The starting design is a 73-residue minibinder that lays its third helix across loops and helices of its target, bacterial thioredoxin.

Starting design: GEARRERLLAEAERLYAELEAAAERGDTDPELYDQLIEAMREFRDAMRAGGLDVEEANSLVGQAEYIERIVQQ

Thioredoxin: MAIQFTDENVNDYIASSRPTLIDCWATWCGPCVRMSPIIDEVAAEFGDKANIGKYNVDEESDLSQQFRIMSIPTILFFKDGKLVDRLAGSQSKATLVDKLNSML

Predicted starting complex, target first:
Amino acid sequence: MAIQFTDENVNDYIASSRPTLIDCWATWCGPCVRMSPIIDEVAAEFGDKANIGKYNVDEESDLSQQFRIMSIPTILFFKDGKLVDRLAGSQSKATLVDKLNSML
Amino acid sequence: GEARRERLLAEAERLYAELEAAAERGDTDPELYDQLIEAMREFRDAMRAGGLDVEEANSLVGQAEYIERIVQQ
């Protein structure tokens, strides 16, 4: 299942040894809502190999301010505590899977 | 119909691009953002009054409001 990232937990996941994929979204964002099932599929496919989840920019603020996320959807990819890629806009499952596989 | 929806959406998109450019140049004048956002809402509201799909316009308004929030911090 996709993780619910919050300002309280997200840094623990970022710091872990696994790749972390963070889907930044909000309820008013139509493309974000449509991409949500894709994130769930990717989370199920990767299981314990990666930390995959969603970060609501209306309920949380620290991550979006730190990385100055100016538009959503935005996907952040972390490895070894560092941001290694960010993708703006809607993404296909294949793109997300390919990116995560390159980080294993 | 669809042609009217596309025309109204294009107007909202034009205003969003202007707002985005203001954010990129570091403009923090809240009146500028408020005026652009209100104009965007008017185009969305015209779509709604005409029975047209507003999902894309509503997302643009939400994104504009979000950008203003980030710029003001």
């Amino acid at each position: 299942m996709a993780i619910q990232f919050t300002d309280e937990n997200v840094n623990d996941y970022i710091a872990s040894s696994r790749p972390t994929l963070i889907d930044c979204w909000a309820t008013w964002c139509g493309p974000c809502v449509r991409m949500s099932p894709i994130i769930d599929e990717v989370a199920a496919e990767f299981g314990d190999k990666a930390n995959i989840g969603k970060y609501n920019v209306d309920e949380e603020s620290d991550l979006s301010q730190q990385f100055r996320i100016m538009s959503i959807p935005t996907i952040l990819f972390f490895k070894d505590g560092k941001l290694v890629d960010r993708l703006a806009g809607s993404q296909s499952k294949a793109t997300l899977v390919d990116k995560l596989n390159s980080m294993l | 119909g669809e042609a009217r929806r596309e025309r109204l959406l294009a107007e909202a998109e034009r205003l969003y691009a202007e707002l985005e450019a203001a954010a990129e140049r570091g403009d923090t004048d809240p009146e500028l953002y408020d005026q652009l956002i209100e104009a965007m809402r008017e185009f969305r509201d015209a779509m709604r009054a005409g029975g047209l799909d507003v999902e894309e316009a509503n997302s643009l308004v939400g994104q504009a409001e979000y950008i203003e929030r980030i710029v003001q911090q």

In the middle of that helix, binder Q63 and Y66 rest on target W28 and hydrogen-bond to the backbones of target I72 and I69, respectively. Y66 also meets target V57, I69 and M70, while binder I70 leans on target M70. Salt bridges flank this center, joining binder E55 to target R34 and binder R69 to target D58. Binder S59 hydrogen-bonds to the target backbone at W28 and G30, and binder Q73 to target Q65.

All structures and binding effects here are computed, with nothing measured experimentally. Each variant mutates the working design, meaning the best binder so far, and is compared with it.

## Positions 58 and 62

What do N58→M and G62→Y do in helix 3? They are predicted to impair binding. Both original residues only graze target W28. Larger side chains could in principle cover its ring, but the model cannot place this variant reliably, so the cause is unclear.

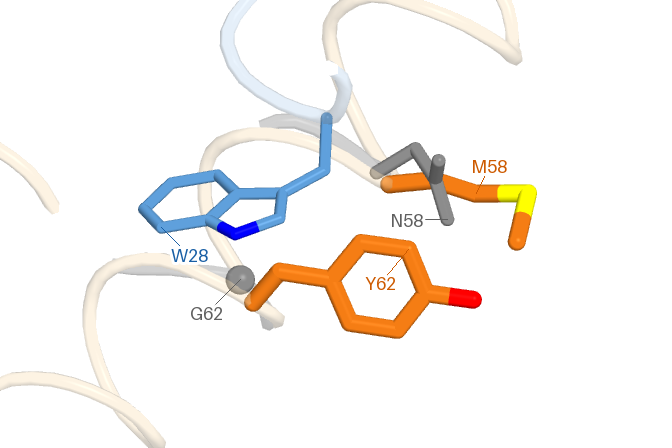
G62→Y and N58→M beside target W28, with old side chains gray, new ones orange and target residues blue. Here and below, any dashes link polar atoms that lie close in one sampled model; the text counts only contacts that most of the models share.

## Positions 23, 58, 62 and 73

How does A23→N fare with N58→M, G62→M and Q73→M? The variant is less likely to bind, by the model. A23, in helix 1, has no lasting target contact. Methionine at the binder's tip cannot reproduce glutamine's hydrogen bond to target Q65, a possible cost, though the new pose is uncertain.

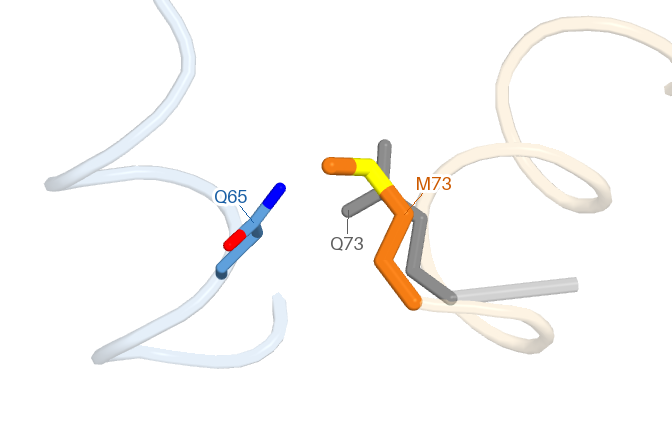
Q73→M beside target Q65.

## Positions 63 and 66

What follows from Q63→L and Y66→M? Binding is predicted to weaken. Neither new side chain can supply the original hydrogen bonds to the target backbone at I72 and I69, and the ring against target W28 disappears. Either loss may matter, but no dependable structure separates them.

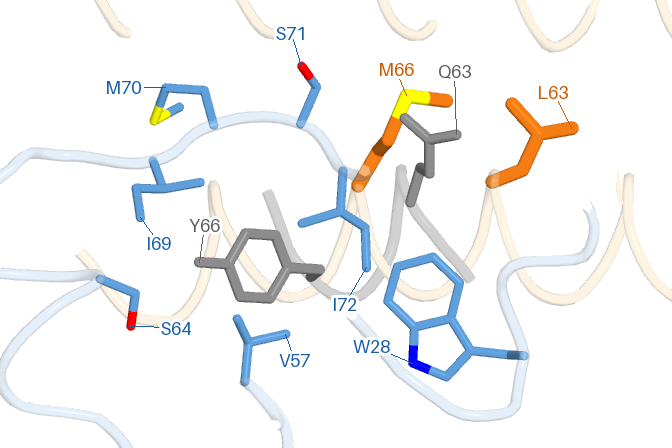
Y66→M and Q63→L overlaid on the earlier pose, near target W28, I69 and I72.

## Positions 23, 55, 59 and 69

What about A23→L, E55→K, S59→N and R69→Y together? They are predicted to impair binding. The new contacts are uncertain, but charge offers an explanation: lysine brings a positive group toward target R34, itself positive, and tyrosine cannot form a salt bridge with target D58.

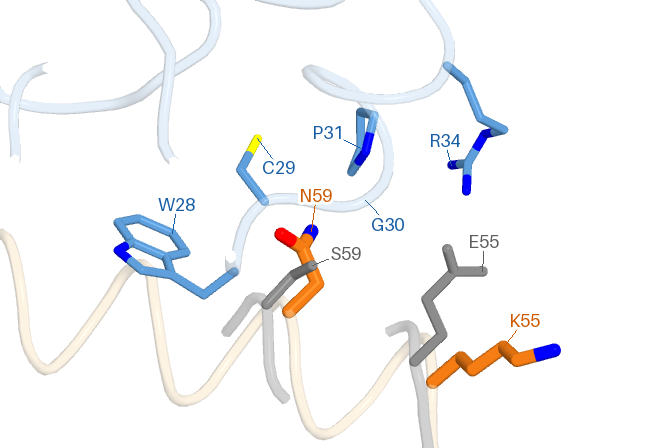
S59→N and E55→K near target W28, G30 and R34.

## Positions 55, 63, 69 and 70

Do E55→L, Q63→L, R69→A and I70→T help or hurt? The model makes this variant less likely to bind and gives it no clear placement. It gives up both salt-bridging side chains and the amide that bonds to target I72, which may be too much polar anchoring to lose.

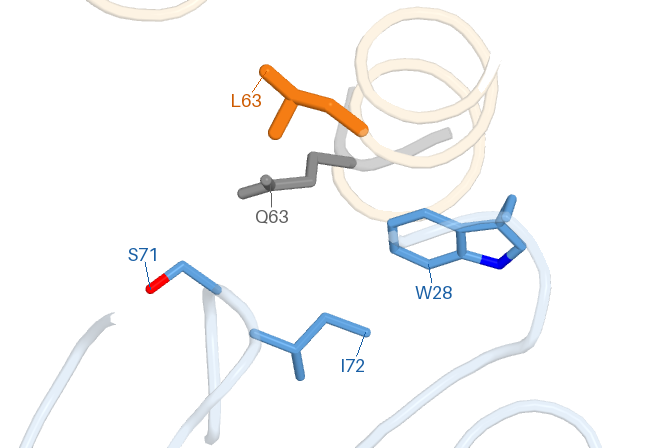
Q63→L overlaid on the earlier pose, with target W28, S71 and I72.

## Positions 66 and 70

How does the binder respond to Y66→R and I70→Q? It is predicted to bind more weakly. The original pair covers a largely nonpolar patch including target W28, V57 and M70. Burying arginine's charge there could be costly, although no reliable pose shows where it goes.

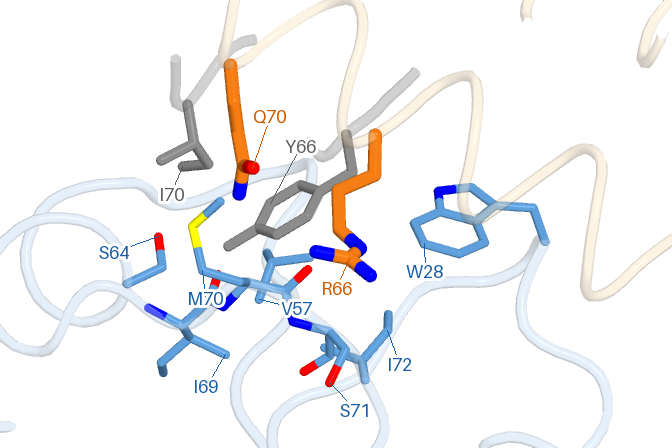
Y66→R and I70→Q overlaid on the earlier pose, near target W28, V57 and M70.

## Positions 55 and 63

What happens with E55→Q and Q63→W? The pair is predicted to impair binding, and its geometry is unresolved. Glutamine lacks the charge that pairs with target R34, while bulky tryptophan may not fit where Q63 reaches the backbone of target I72.

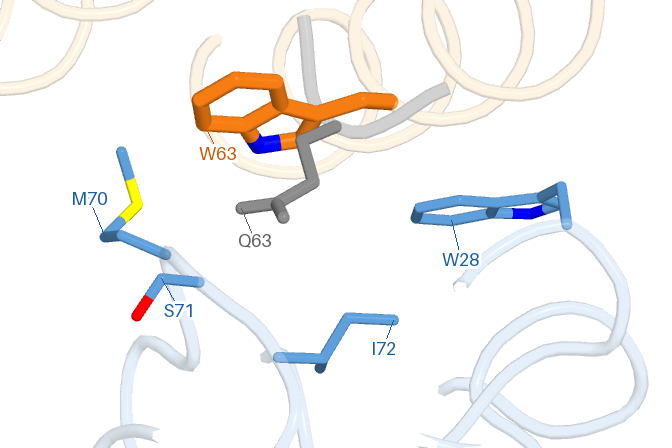
Q63→W among target W28, M70, S71 and I72.

## Positions 67 and 69

What do two tyrosines, I67→Y and R69→Y, bring? Binding becomes less likely, by the model. I67 only brushes target M70, but R69 holds both target D58 and the backbone of target V57. Losing that arginine is a plausible cause, though the tyrosines cannot be placed with confidence.

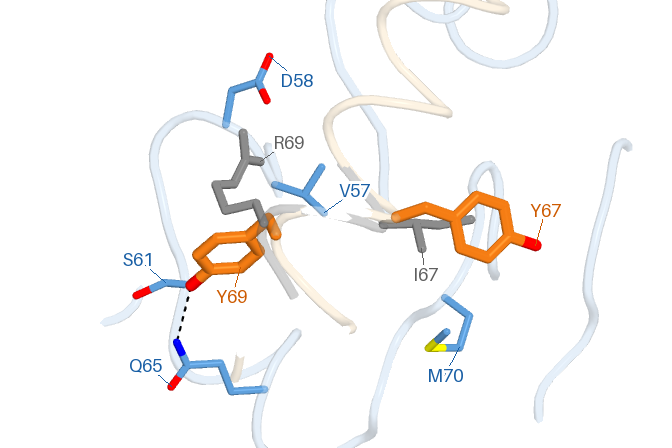
R69→Y and I67→Y near target V57, D58 and M70.

## Positions 66 and 67

What if two neighbors trade residues, through Y66→I and I67→Y? The variant is predicted to bind more weakly. No trustworthy pose emerges, but the swap moves the aromatic ring from a well-packed site by target W28 to a marginal one, where it may contribute less.

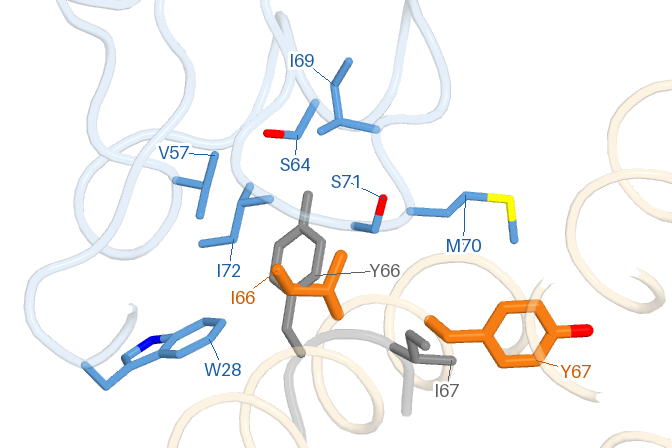
Y66→I and I67→Y near target W28, V57, I69 and M70.

## Threonines at 66 and 70

How do Y66→T and I70→T compare? Predicted binding is about unchanged, so the starting sequence remains the working design. The small T66 only skims target W28, V57 and I69, and binder S59 and Q73 lose their hydrogen bonds. However, T70 nestles against target R68 and M70 and bonds to the backbone of target I69, as Y66 did. That replacement may offset the losses.

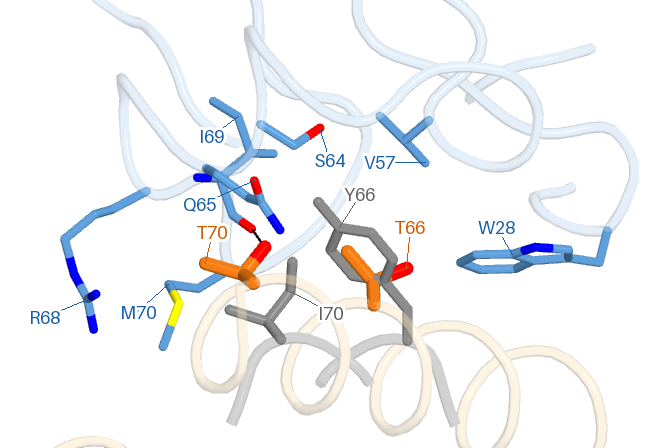
Y66→T and I70→T with target W28, R68, I69 and M70.

## Positions 63 and 67

Where does Q63→W lead when paired with I67→M? The mutations are predicted to impair binding, leaving the pose in doubt. E55 is retained this time, which strengthens the suspicion that tryptophan poorly replaces the amide facing target I72, though M67 could share responsibility.

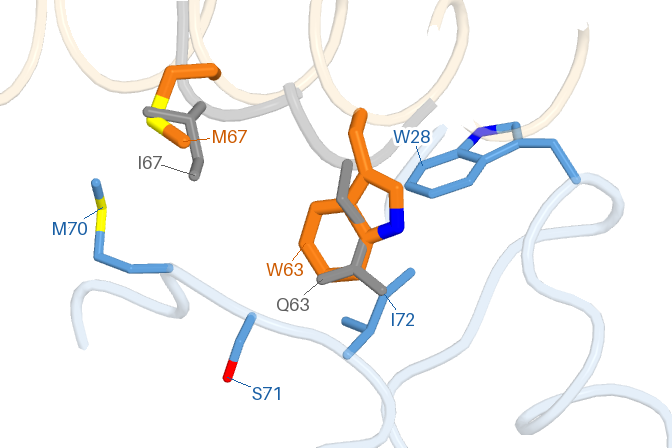
Q63→W and I67→M near target W28, M70 and I72.

## Positions 55 and 70

What is the effect of E55→Y with I70→D? This variant is less likely to bind, by the model. Its contacts are unknown, but tyrosine forfeits the salt bridge to target R34, and aspartate probably suits the greasy side chain of target M70 less than isoleucine does.

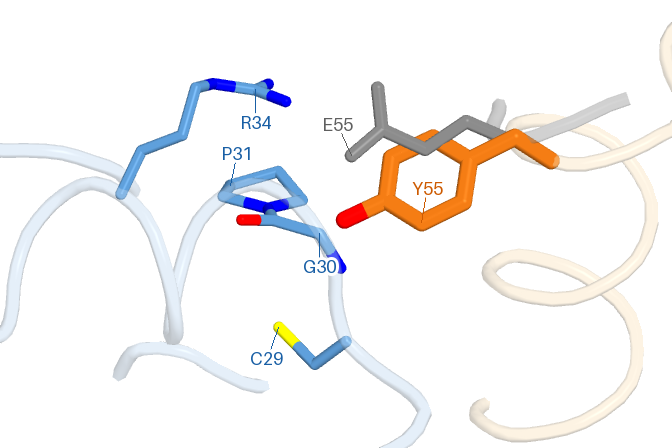
E55→Y near target G30, P31 and R34.

## Phenylalanine at 66, leucine at 67

What comes of Y66→F and I67→L? They are predicted to improve binding greatly, and both enter the working design. Without the hydroxyl, F66 loses the hydrogen bond to target I69, yet it keeps tyrosine's packing partners and adds target S64, S71 and I72. L67 settles against target M70, which isoleucine hardly reached.

Nearby, binder Q63 gains packing with target I72, and binder I70 with target S64. A closer overall fit seems to outweigh the lost bond, although neither mutation is tested alone.

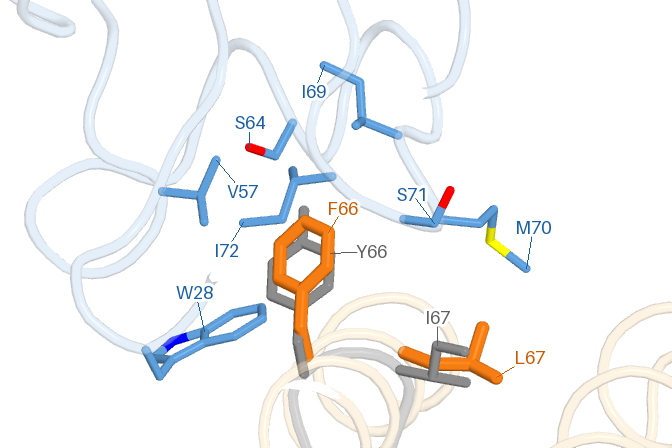
Y66→F and I67→L with target W28, S64, M70, S71 and I72.

## Positions 67 and 70

How do L67→K and I70→M affect this new working design? It is predicted to bind more tightly, and both mutations are kept. K67 trades leucine's packing for a hydrogen bond to the backbone of target M70. Where isoleucine met target S64, the binder's flexible M70 spreads over target S64, Q65 and M70, and its backbone bonds to target R68. These gains apparently exceed the cost of F66 slipping away from target S64 and I72.

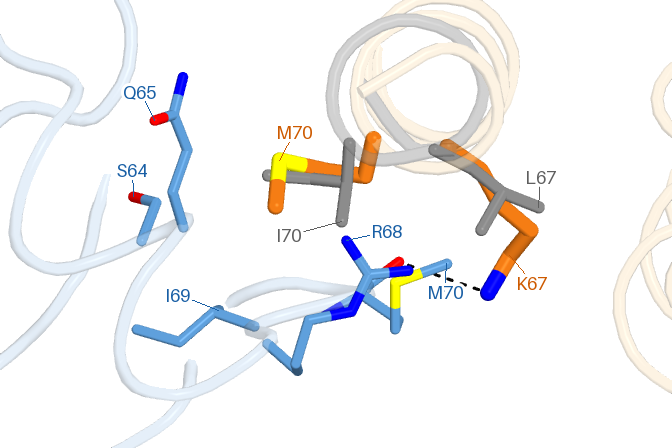
I70→M and L67→K near target S64, Q65, R68 and M70.

## Positions 47 and 58

What do M47→V and N58→I contribute? They are predicted to impair binding severely. M47, in helix 2, makes no persistent target contact, and N58 scarcely reaches target W28. With no credible pose, the contacts do not explain the result. One possibility is that valine disturbs the binder's own fold.

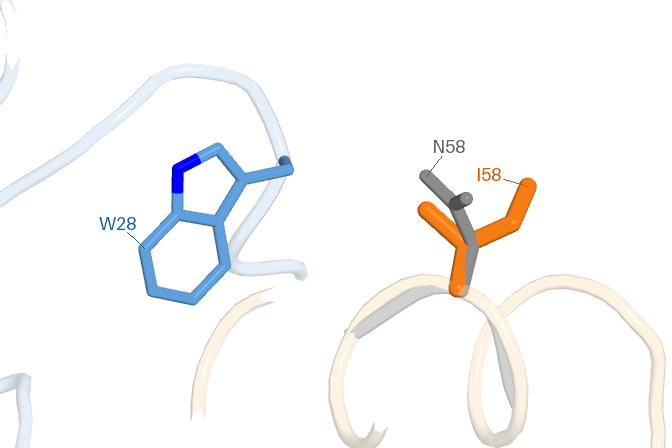
N58→I beside target W28.

## Positions 58, 59, 63 and 66

What if N58→I comes instead with S59→T, Q63→N and F66→H? The variant is more likely to bind, by the model, and all four mutations join the working design.

I58 now lies against target W28. T59 preserves serine's hydrogen bonds and, with an extra methyl group, touches target C29 and P31. The shorter N63 retains its contact with target W28 and its bond to the I72 backbone, while shifting its other packing from target I72 to S71. H66 keeps a ring against target W28, V57 and M70, exchanging packing with target I69 and S71 for a hydrogen bond to the I69 backbone.

Elsewhere, binder R69 and M70 lose their hydrogen bonds to target V57 and R68, respectively. The gain belongs to the whole set, but it suggests that I58 alone does not explain the previous result.

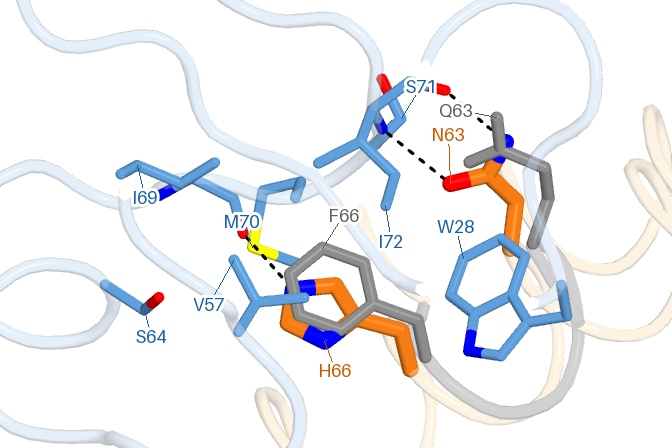
F66→H and Q63→N with target W28, I69, S71 and I72.

## Positions 62 and 63

How do G62→H and N63→I play out? The variant is predicted to bind far more weakly, and neither mutation is kept. Isoleucine's side chain cannot hydrogen-bond to target I72, and histidine may crowd target W28 where glycine left room. Both ideas are inferences, since the model finds no convincing arrangement.

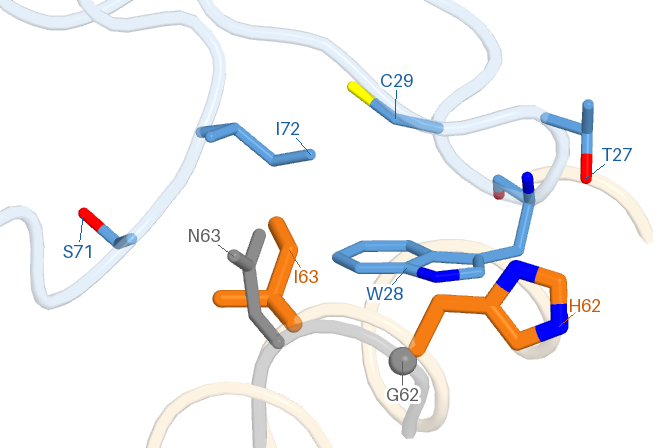
N63→I and G62→H overlaid on the earlier pose, near target W28, S71 and I72.

## What thioredoxin wants from a binder

The best design carries N58→I, S59→T, Q63→N, Y66→H, I67→K and I70→M, and is predicted to bind far more tightly than the start.

Its sequence: GEARRERLLAEAERLYAELEAAAERGDTDPELYDQLIEAMREFRDAMRAGGLDVEEAITLVGNAEHKERMVQQ

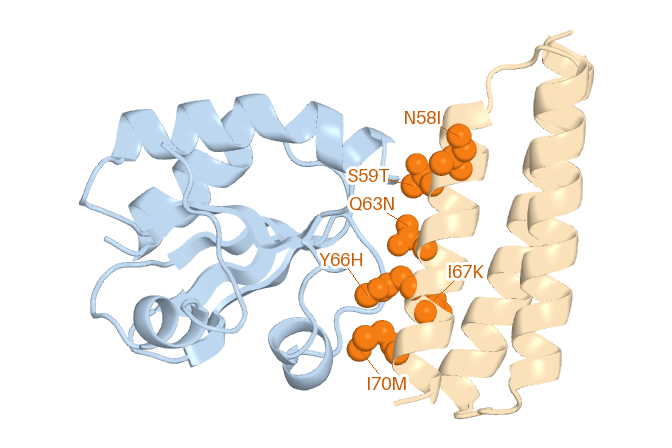
The whole complex, with thioredoxin pale blue, the binder pale orange and side chains that differ from the start as orange spheres.

The predictions favor a helix that covers target W28 and M70 while hydrogen-bonding to the exposed backbone nearby. At the binder's center, that means an amide at 63 and a compact ring, phenylalanine or histidine, at 66. The ring is not indispensable, since threonines at both 66 and 70 roughly match the start.

Around this center, the favored binder has isoleucine at 58 against target W28, a small hydroxyl-bearing residue at 59, lysine at 67 reaching the target backbone, and flexible methionine at 70. It keeps E55 and R69 opposite target R34 and D58, and Q73 beside target Q65.

The predictions disfavor variants that remove either salt bridge, put a hydrophobic residue at binder position 63, replace G62 with something large, or introduce arginine at 66 or aspartate at 70. Because every mutation comes with others, these preferences are firmest for the combinations tried.